# Ranking nanobody variants against the NhaP2 RCK domain

The target was the C-terminal RCK domain of the K(+)/H(+) antiporter NhaP2 from Shewanella sp.

Target sequence: SGVEIYPSSEWEVFVYRLSENKWCIGEPLKRLSMPDGTRIAAVFRHNTLLHPSGSTCLEAGDILCVLGQEKSLEALSNLFSQ

Starting nanobody, numbered sequentially along the chain: EVQLLESGGGLVQPGGSLRLSCAASGFIYSFDVLSWVRQAPGKGPEWVSGIRVGTGMVYYADSVQGRFTISRDNSKNTLYLQMNSLRAEDTAVYYCARTEHVYVDNRPYFVDSDSRGQGTLVTVSS

The two are predicted to dock like this:
């Protein structure tokens, strides 16, 4: 009976749809201050999957897939939603 | 590994209230999200609300925000859904489930469920 809660960590998927006038637009990925334990796994542009690298520059309309833990949510939001 | 058993469904008039319960047993992880998912006749499953086990963070679909409240009683391993201001479109079989999500612009979106109960029917009708 009952439920036992086990501490653990698991990767979460965070998706950001980049709109115009975000400060990150035009910046290469290597210049972004990604929170510890997060990484950009994919960038979609015009229905095409790009392979991100440090030199990849973000554009308005990009859909950015980020891996991290829920604790990173606020930091990721500050980076990609402003 | 987790077993979920829903109860509390029934017939209620529009504008009324109903409280659903879900008894949980087995093992869950702090990163799991326990959710209510509903399925209206002839439609696909619709995620309603969820709670992150470890943090207690709660999430709601836009369609129920402000009307439904999810909560969890850790001492009884029970998940609740308090449904207020019920509408005809809330008519569905409600399932308690462990669900997978992605976060889009900081909002969770339902992907799938890996465990769920048998469901409890909620009918909102005059």
């Amino acid at each position: 009976s009952g439920v036992e809660i086990y501490p653990s960590s698991e990767w979460e998927v965070f998706v950001y749809r980049l709109s115009e006038n975000k400060w990150c637009i035009g910046e290469p990925l290597k210049r972004l201050s990604m929170p510890d334990g997060t990484r950009i796994a994919a960038v979609f542009r015009h229905n095409t999957l790009l392979h991100p690298s440090g030199s990849t520059c973000l554009e308005a309309g990009d859909i950015l897939c980020v891996l991290g833990q829920e604790k990173s949510l606020e930091a990721l939001s500050n980076l990609f939603s402003q | 590994e987790v077993q979920l058993l829903e109860s509390g469904g029934g017939l209620v008039q529009p504008g009324g209230s109903l409280r659903l319960s879900c008894a949980a047993s087995g093992f869950i992880y702090s990163f799991d999200v326990l959710s209510w998912v509903r399925q209206a006749p002839g439609k696909g499953p619709e995620w309603v609300s969820g709670i992150r086990v470890g943090t207690g963070m709660v999430y709601y679909a836009d369609s129920v925000q402000g009307r439904f409240t999810i909560s969890r009683d850790n001492s009884k391993n029970t998940l609740y859904l308090q449904m207020n201001s019920l509408r005809a479109e809330d008519t569905a079989v409600y399932y308690c489930a462990r669900t997978e999500h992605v976060y889009v612009d900081n909002r969770p979106y339902f992907v799938d469920s890996d465990s769920r109960g048998q469901g409890t029917l909620v009918t909102v009708s005059s």

All structures and binding outcomes described here came from computation, and none was measured in an experiment.

## Round 1: Positions 29 and 101

Y to L at position 29 in CDR1, together with H to K at position 101 in CDR3, was predicted to be beneficial. The binder's H101 had only grazed target E12, whereas K101 formed salt bridges with target E12 and E70. Lysine is longer than histidine and more reliably positive, which suits an acidic patch. Binder Y29 had rested against target Y6, while L29 found no lasting partner.

The pose also shifted. Binder Y103 gained a hydrogen bond to target E70 and contact with target L73, while binder G26 and F27 let go of the target's N-terminal stretch at G2 and E4. The lysine seemed the likelier source of the gain, though this round did not separate the mutations. Both were carried into the template, the best design so far.

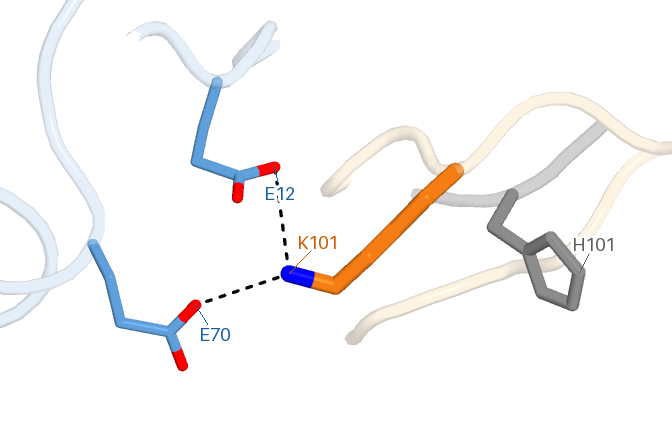
H to K at position 101 beside target E12 and E70, with the old binder laid onto the new pose, the old side chain in gray, the new one in orange and target residues in blue. Dashes in these pictures mark polar contacts in a single prediction; only those that persist from model to model count as bonds in the text.

## Round 2: Position 27

F to L at position 27 was predicted to be neutral. This CDR1 residue had lost its contact with the target in round 1, and leucine did not restore it. With neither side chain engaged, the choice between them probably mattered little. The template kept F27.

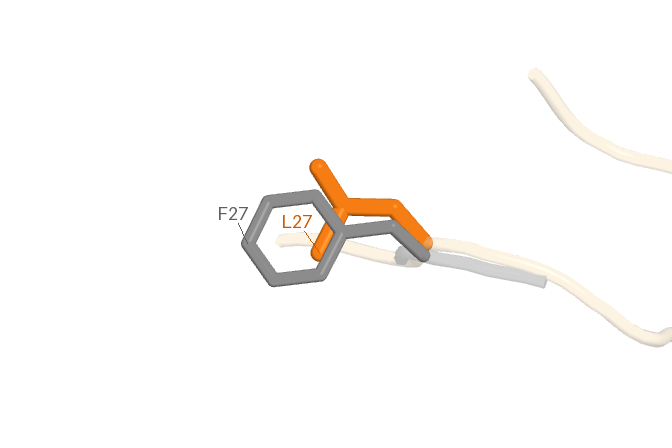
F to L at position 27, with the old binder laid onto the new pose and no target residue near enough to draw.

## Round 3: Positions 55 and 103

With T to V at position 55 and Y to L at position 103, predicted affinity decreased sharply. In the template, binder T55 had no stable contact, but Y103 lay against target E12, F14 and L73, hydrogen-bonded to target E70, and paired its backbone with target V13 and V15.

The variant could not be placed reliably on the target. Leucine has neither the flat ring nor the hydroxyl of tyrosine, so position 103 was the more plausible cause, although an effect from V55 could not be excluded.

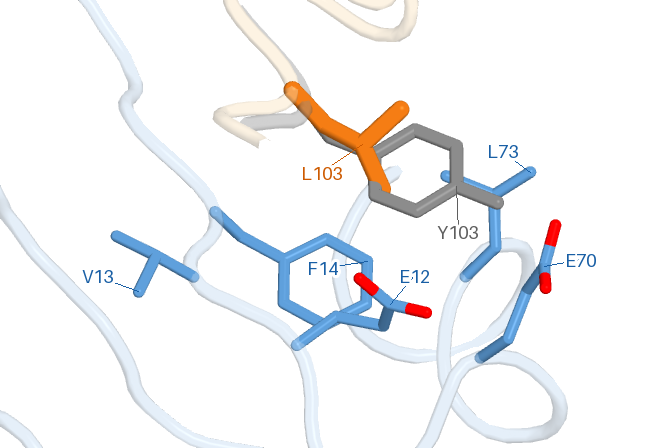
Y to L at position 103 among target E12, V13, F14, E70 and L73.

## Round 4: Position 101

K to R at position 101 ranked far lower than the template. Lysine had bridged to target E12 and E70, and although arginine preserved the charge, it gave no dependable model of the complex. Positive charge alone therefore seemed insufficient. The broad guanidinium group may have fitted poorly where lysine's compact tip had sat.

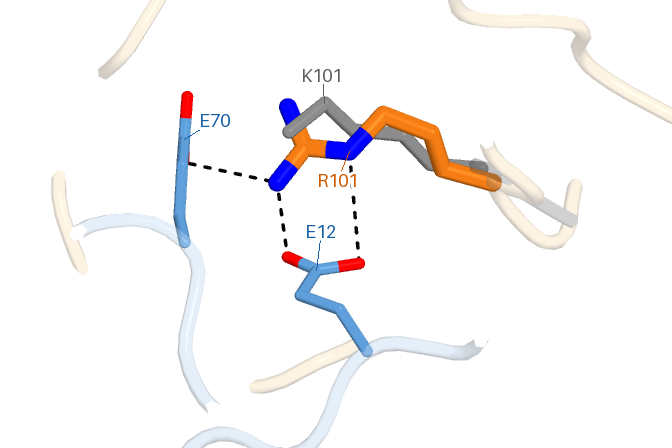
K to R at position 101 beside target E12 and E70.

## Round 5: Position 101

K to L at position 101 was predicted to be strongly deleterious. No convincing bound pose emerged. Leucine cannot form the salt bridges that lysine had made with target E12 and E70, and a hydrocarbon side chain would presumably have left those carboxylates poorly compensated.

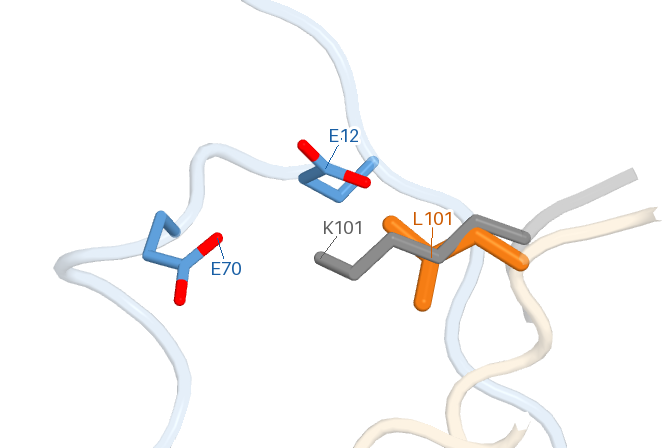
K to L at position 101 near target E12 and E70, with the variant laid onto the template's pose.

## Round 6: Positions 103 and 106

Combining Y to E at position 103 with N to G at position 106 greatly decreased predicted affinity. Binder N106 had hydrogen-bonded to target Y16 and S77 and leaned on target L73. Glycine removed that side chain, while glutamate replaced the ring of Y103 with a negative charge that would have faced target E12 and E70. Repulsion was a reasonable suspicion, but the pose was too uncertain to read and the mutations were not separated here.

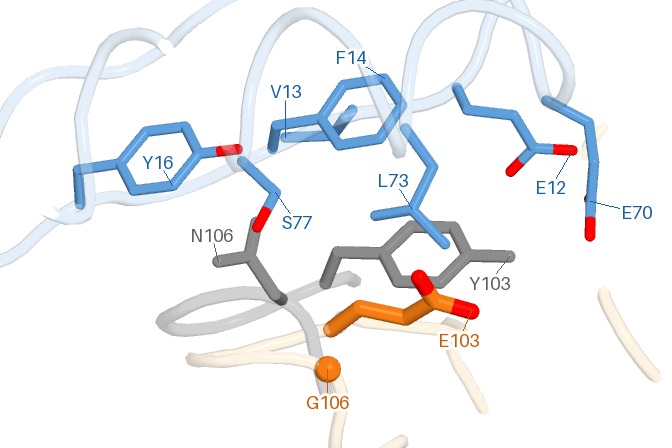
Y to E at position 103 and N to G at position 106, laid onto the template's pose near target E12, F14, Y16, E70, L73 and S77.

## Round 7: Positions 59 and 103

The variant with Y to F at position 59 and Y to H at position 103 ranked lower. Position 59 in CDR2 made no sustained contact in either form. Binder H103 kept the backbone pairing with target V13 and V15, still lay against target E12 and F14, and hydrogen-bonded to E12. However, tyrosine's bond to target E70 and its contact with target L73 were gone.

The smaller ring appeared to do only part of tyrosine's job. A new hydrogen bond from binder N106 to target S81 did not make up the difference.

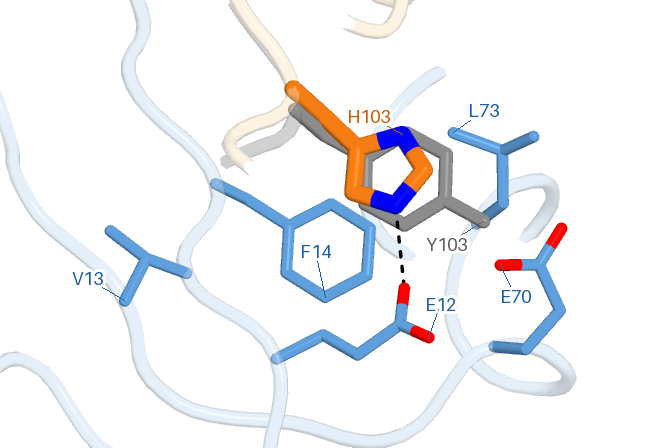
Y to H at position 103 with target E12, V13, F14, E70 and L73.

## Round 8: Positions 54 and 103

G to D at position 54 plus Y to A at position 103 was predicted to be highly deleterious. Alanine removed nearly all of the side chain that had lain against target E12, F14 and L73. Binder G54 had only brushed target Y6, but aspartate added bulk and negative charge and restricted the CDR2 backbone. The model settled on no credible complex, and either mutation could have contributed.

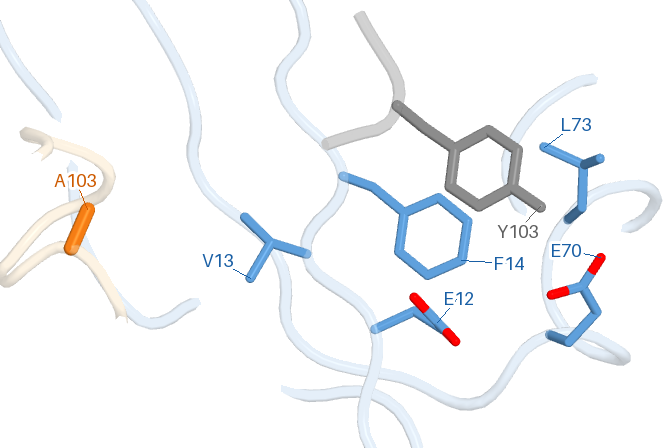
Y to A at position 103, laid onto the template's pose among target E12, V13, F14, E70 and L73.

## Round 9: Positions 26 and 103

After G to S at position 26 and Y to M at position 103, predicted affinity decreased steeply. Binder G26 had been disengaged in the template, which pointed to position 103 as the likelier cause. The variant's placement was unreliable, but a flexible methionine would be a poor imitation of a rigid ring against target F14, and it has no hydroxyl to offer target E70.

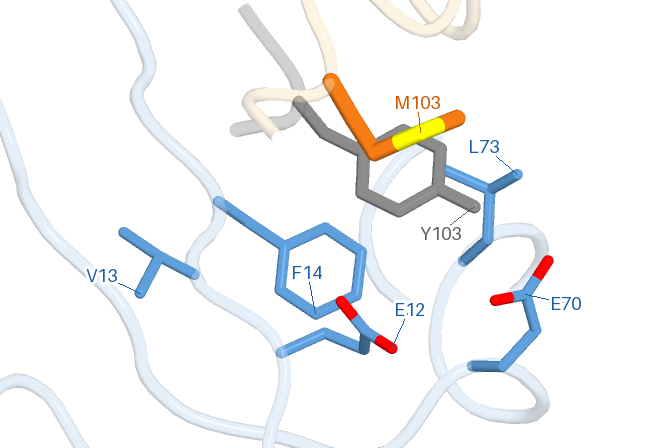
Y to M at position 103, laid onto the template's pose beside target E12, V13, F14, E70 and L73.

## Round 10: Positions 30 and 101

S to Y at position 30, paired with K to A at position 101, ranked much lower. Binder S30 had no persistent contact to lose, whereas alanine removed the charge that had paired with target E12 and E70. No trustworthy pose remained. This resembled the single mutations at position 101, although the bulky new tyrosine in CDR1 might have added to the cost.

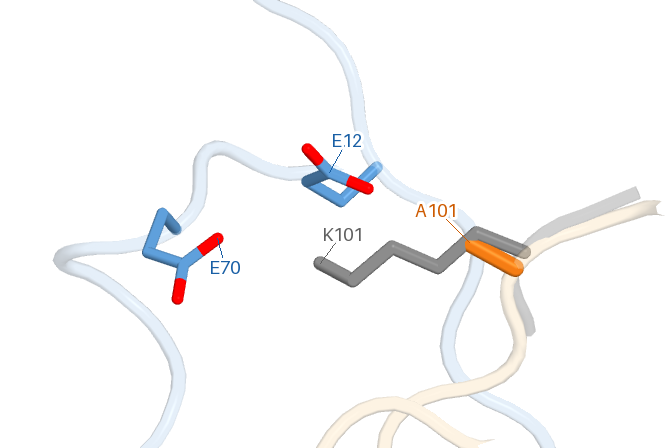
K to A at position 101, laid onto the template's pose near target E12 and E70.

## Round 11: Positions 101 and 103

Together, K to L at position 101 and Y to E at position 103 were predicted to be severely deleterious. Both original side chains had engaged target E12 and E70, and the mutations took a positive charge away from that acidic patch while adding a negative one. The binder could not be positioned with confidence. L101 alone had been enough for that in round 5, and E103 brought no rescue.

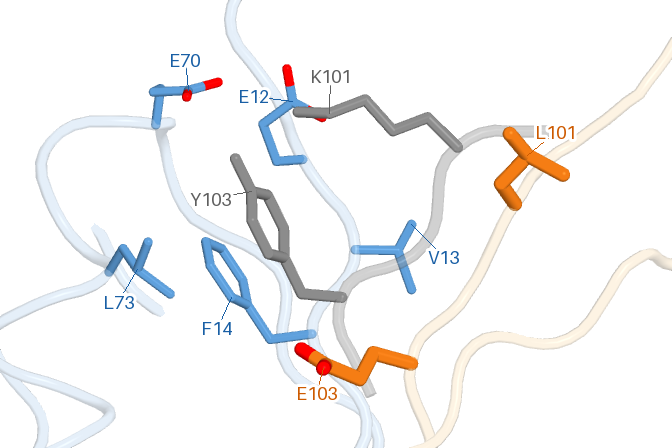
K to L at position 101 and Y to E at position 103, laid onto the template's pose with target E12, V13, F14, E70 and L73.

## Round 12: Position 106

N to G at position 106, on its own, increased predicted affinity. Asparagine had hydrogen-bonded to target Y16 and S77 and sat against those residues and target L73. Glycine only skimmed the same surface, and the pose shifted.

The contacts did not explain the gain. One possibility was that a smaller, more flexible residue let the rest of CDR3 settle better. The result also suggested that E103 had driven the loss in round 6. G106 was carried into the template.

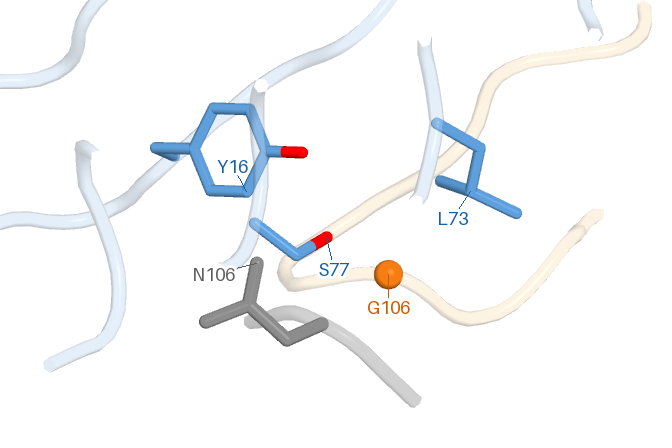
N to G at position 106 next to target Y16, L73 and S77.

## Round 13: Position 105

D to L at position 105 brought a large decrease in predicted affinity. Binder D105 had paired its backbone with target V15, hydrogen-bonded to the backbone of target R17, and formed a salt bridge with that arginine. Leucine could in principle have kept the main-chain pairing, yet no reliable complex was modelled. The carboxylate thus appeared important for holding this end of CDR3 against a basic spot on the target.

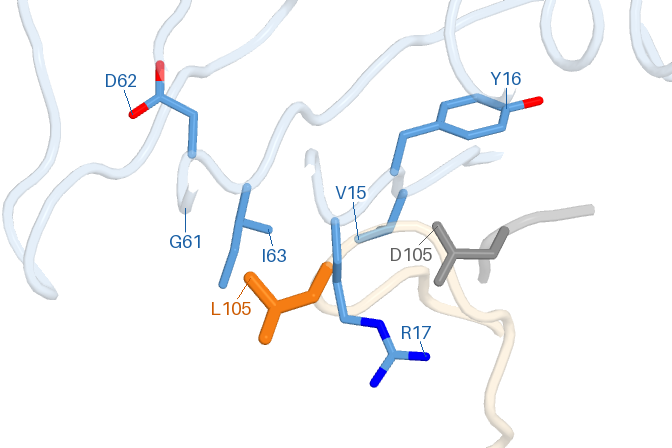
D to L at position 105, laid onto the template's pose near target V15, Y16, R17 and D62.

## Round 14: Positions 55 and 106

With T to L at position 55 and G to I at position 106, the design ranked far lower. By this stage binder T55 rested on target Y6 and E10, and G106 lay lightly over target Y16, L73 and S77. The variant had no well-defined pose. A bulky, branched isoleucine may have crowded that surface or stiffened the loop, but leucine could also have disturbed the CDR2 contact.

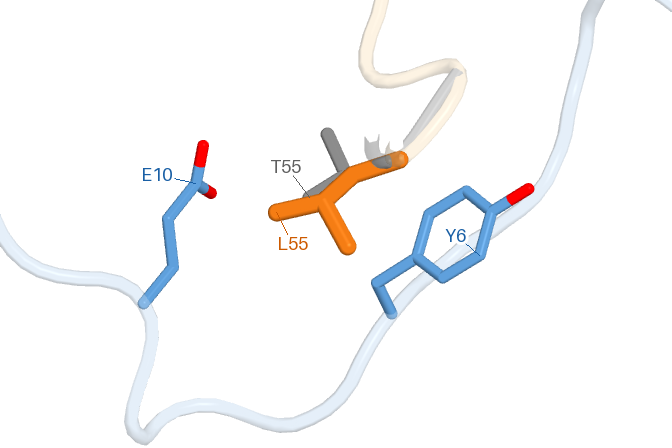
T to L at position 55, laid onto the template's pose beside target Y6 and E10.

## Round 15: Positions 57 and 100

M to R at position 57, combined with E to F at position 100, ranked higher. In CDR2, binder M57 had touched target I5, whereas R57 made a salt bridge with target E70 in a shifted pose. In CDR3, binder E100 had lacked a steady partner, and F100 settled against target V13.

Both mutations made chemical sense, since they made the binder more positive near an acidic patch and added hydrophobic contact along the target's strand. Their separate contributions were unknown, and both joined the template.

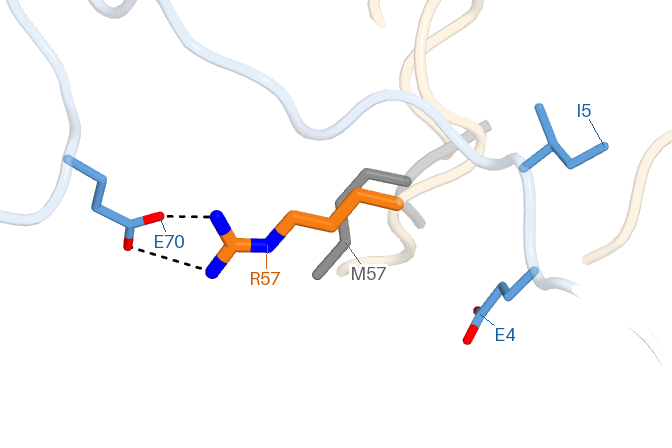
M to R at position 57 with target E4, I5 and E70.

## Round 16: Positions 52 and 103

R to G at position 52 and Y to F at position 103 were jointly predicted to be deleterious. Glycine gave up the salt bridge from binder R52 to target E12. F103 preserved the backbone pairing and the ring contacts with target E12, F14 and L73, but it lay against target E70 without hydrogen-bonding to it.

The pose moved, returning binder G26 and F27 to the target's N-terminal stretch and lifting F100 off target V13. Each mutation had removed a polar link to the acidic patch, so either might have been responsible.

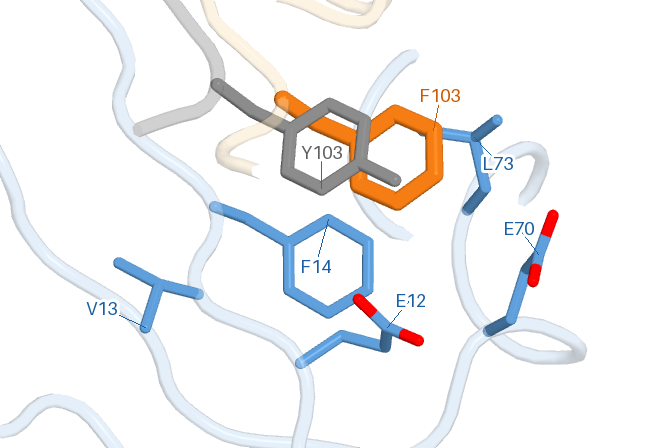
Y to F at position 103 among target E12, V13, F14, E70 and L73.

## Round 17: Position 52

R to S at position 52 decreased predicted affinity. The short, uncharged serine made no lasting contact in place of the salt bridge with target E12. The pose shifted again, and binder F100 left target V13 while Y103 stopped resting on target E12. Binder G26 and F27 regained their contacts at target G2 and E4, without offsetting the loss.

This single mutation indicated that R52 mattered in its own right. It also meant that the result of round 16 could not simply be blamed on the missing tyrosine hydroxyl.

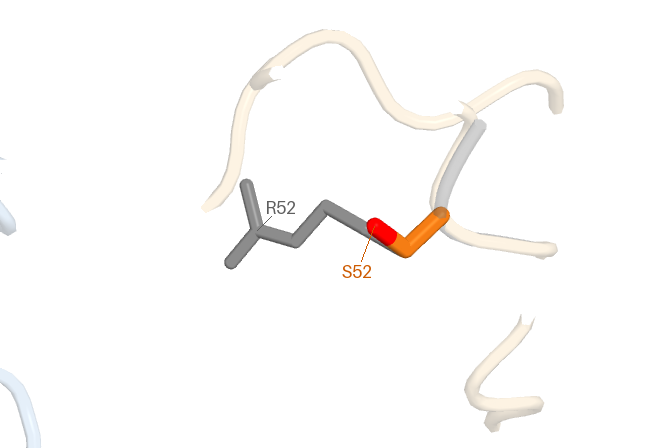
R to S at position 52, with the old binder laid onto the new pose and no target residue close enough to show.

## Round 18: Positions 54 and 101

The combination of G to D at position 54 and K to G at position 101 ranked much lower. In this template, binder G54 made only glancing contact with target P7, and K101 formed a salt bridge with target E12. The variant yielded no dependable pose. Losing the lysine was a likely cause, given rounds 4 and 5, though D54 was never tested alone.

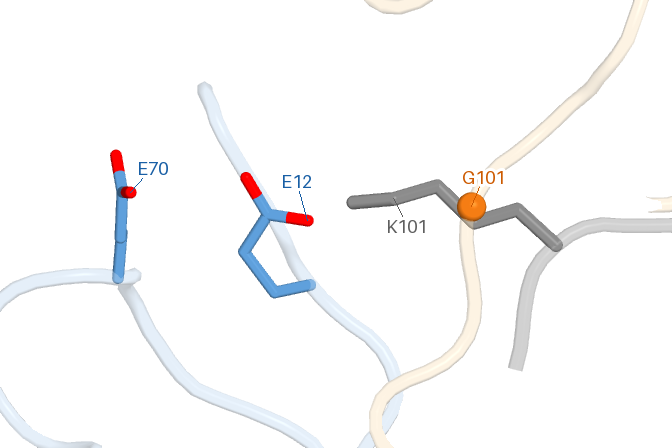
K to G at position 101 beside target E12 and E70.

## Round 19: Positions 57 and 103

R to S at position 57 with Y to R at position 103 was predicted to be strongly deleterious. Serine lost the salt bridge from binder R57 to target E70. R103 kept the backbone pairing, lay against target F14 and L73 and formed a salt bridge with target E12, but it lacked tyrosine's bond to target E70. Elsewhere, binder R52 lost its bridge to target E12, and F100 came away from target V13.

The new arginine may simply have displaced R52 while target E70 lost its partners. The template stayed as it was.

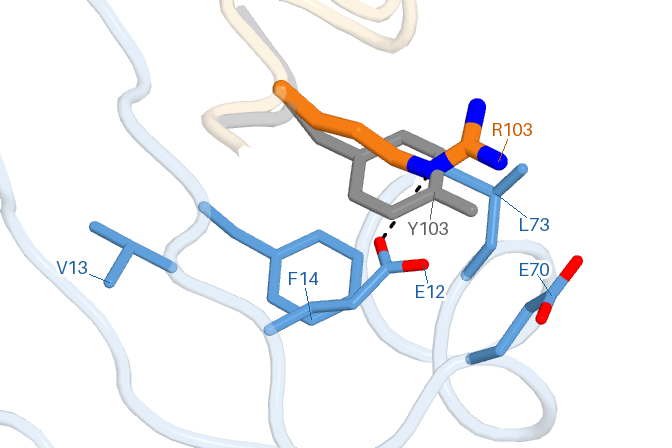
Y to R at position 103 with target E12, V13, F14, E70 and L73.

## The best design and what the predictions favored

The template from round 15 was the best design overall. It carried Y to L at position 29, M to R at position 57, E to F at position 100, H to K at position 101 and N to G at position 106. It ranked far higher than the starting nanobody, although its interface was predicted with only moderate confidence.

Final sequence: EVQLLESGGGLVQPGGSLRLSCAASGFILSFDVLSWVRQAPGKGPEWVSGIRVGTGRVYYADSVQGRFTISRDNSKNTLYLQMNSLRAEDTAVYYCARTFKVYVDGRPYFVDSDSRGQGTLVTVSS

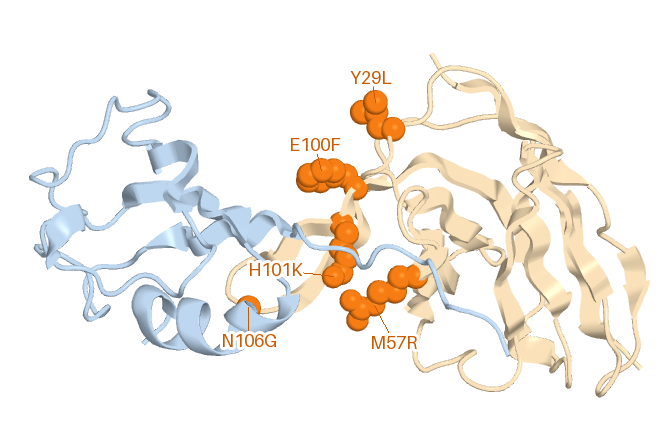
The whole final complex, with the target in pale blue, the binder in pale orange and the side chains that differ from the start as orange spheres.

The predictions favored a CDR3 running along the target's strand from E12 to R17. Binder Y103 and D105 supplied the backbone pairing, F100 and V102 covered the target's V13 and V15 patch, and V104 lay against target R17. From CDR1, F31 rested on target W11, while renewed contacts with the target's N-terminus appeared only in lower-ranked variants.

Around that strand, the models preferred matched charges: binder K101 and R52 for target E12, binder R57 for target E70, and binder D105 for target R17. Single mutations supported K101, R52 and D105, whereas R57 and F100 gained only as a pair. Tyrosine was the preferred residue at position 103, combining a ring for target F14 and L73 with a hydrogen bond to target E70. Every replacement there came with a second mutation, but all ranked lower, and those that kept an aromatic ring lost less. At position 106, glycine was favored over asparagine despite making less contact.

By these predictions, the changes to avoid were replacing K101 (even with arginine), removing the charge at position 52 or 105, putting a non-aromatic residue at position 103 and, less certainly, adding bulk at position 55 or 106.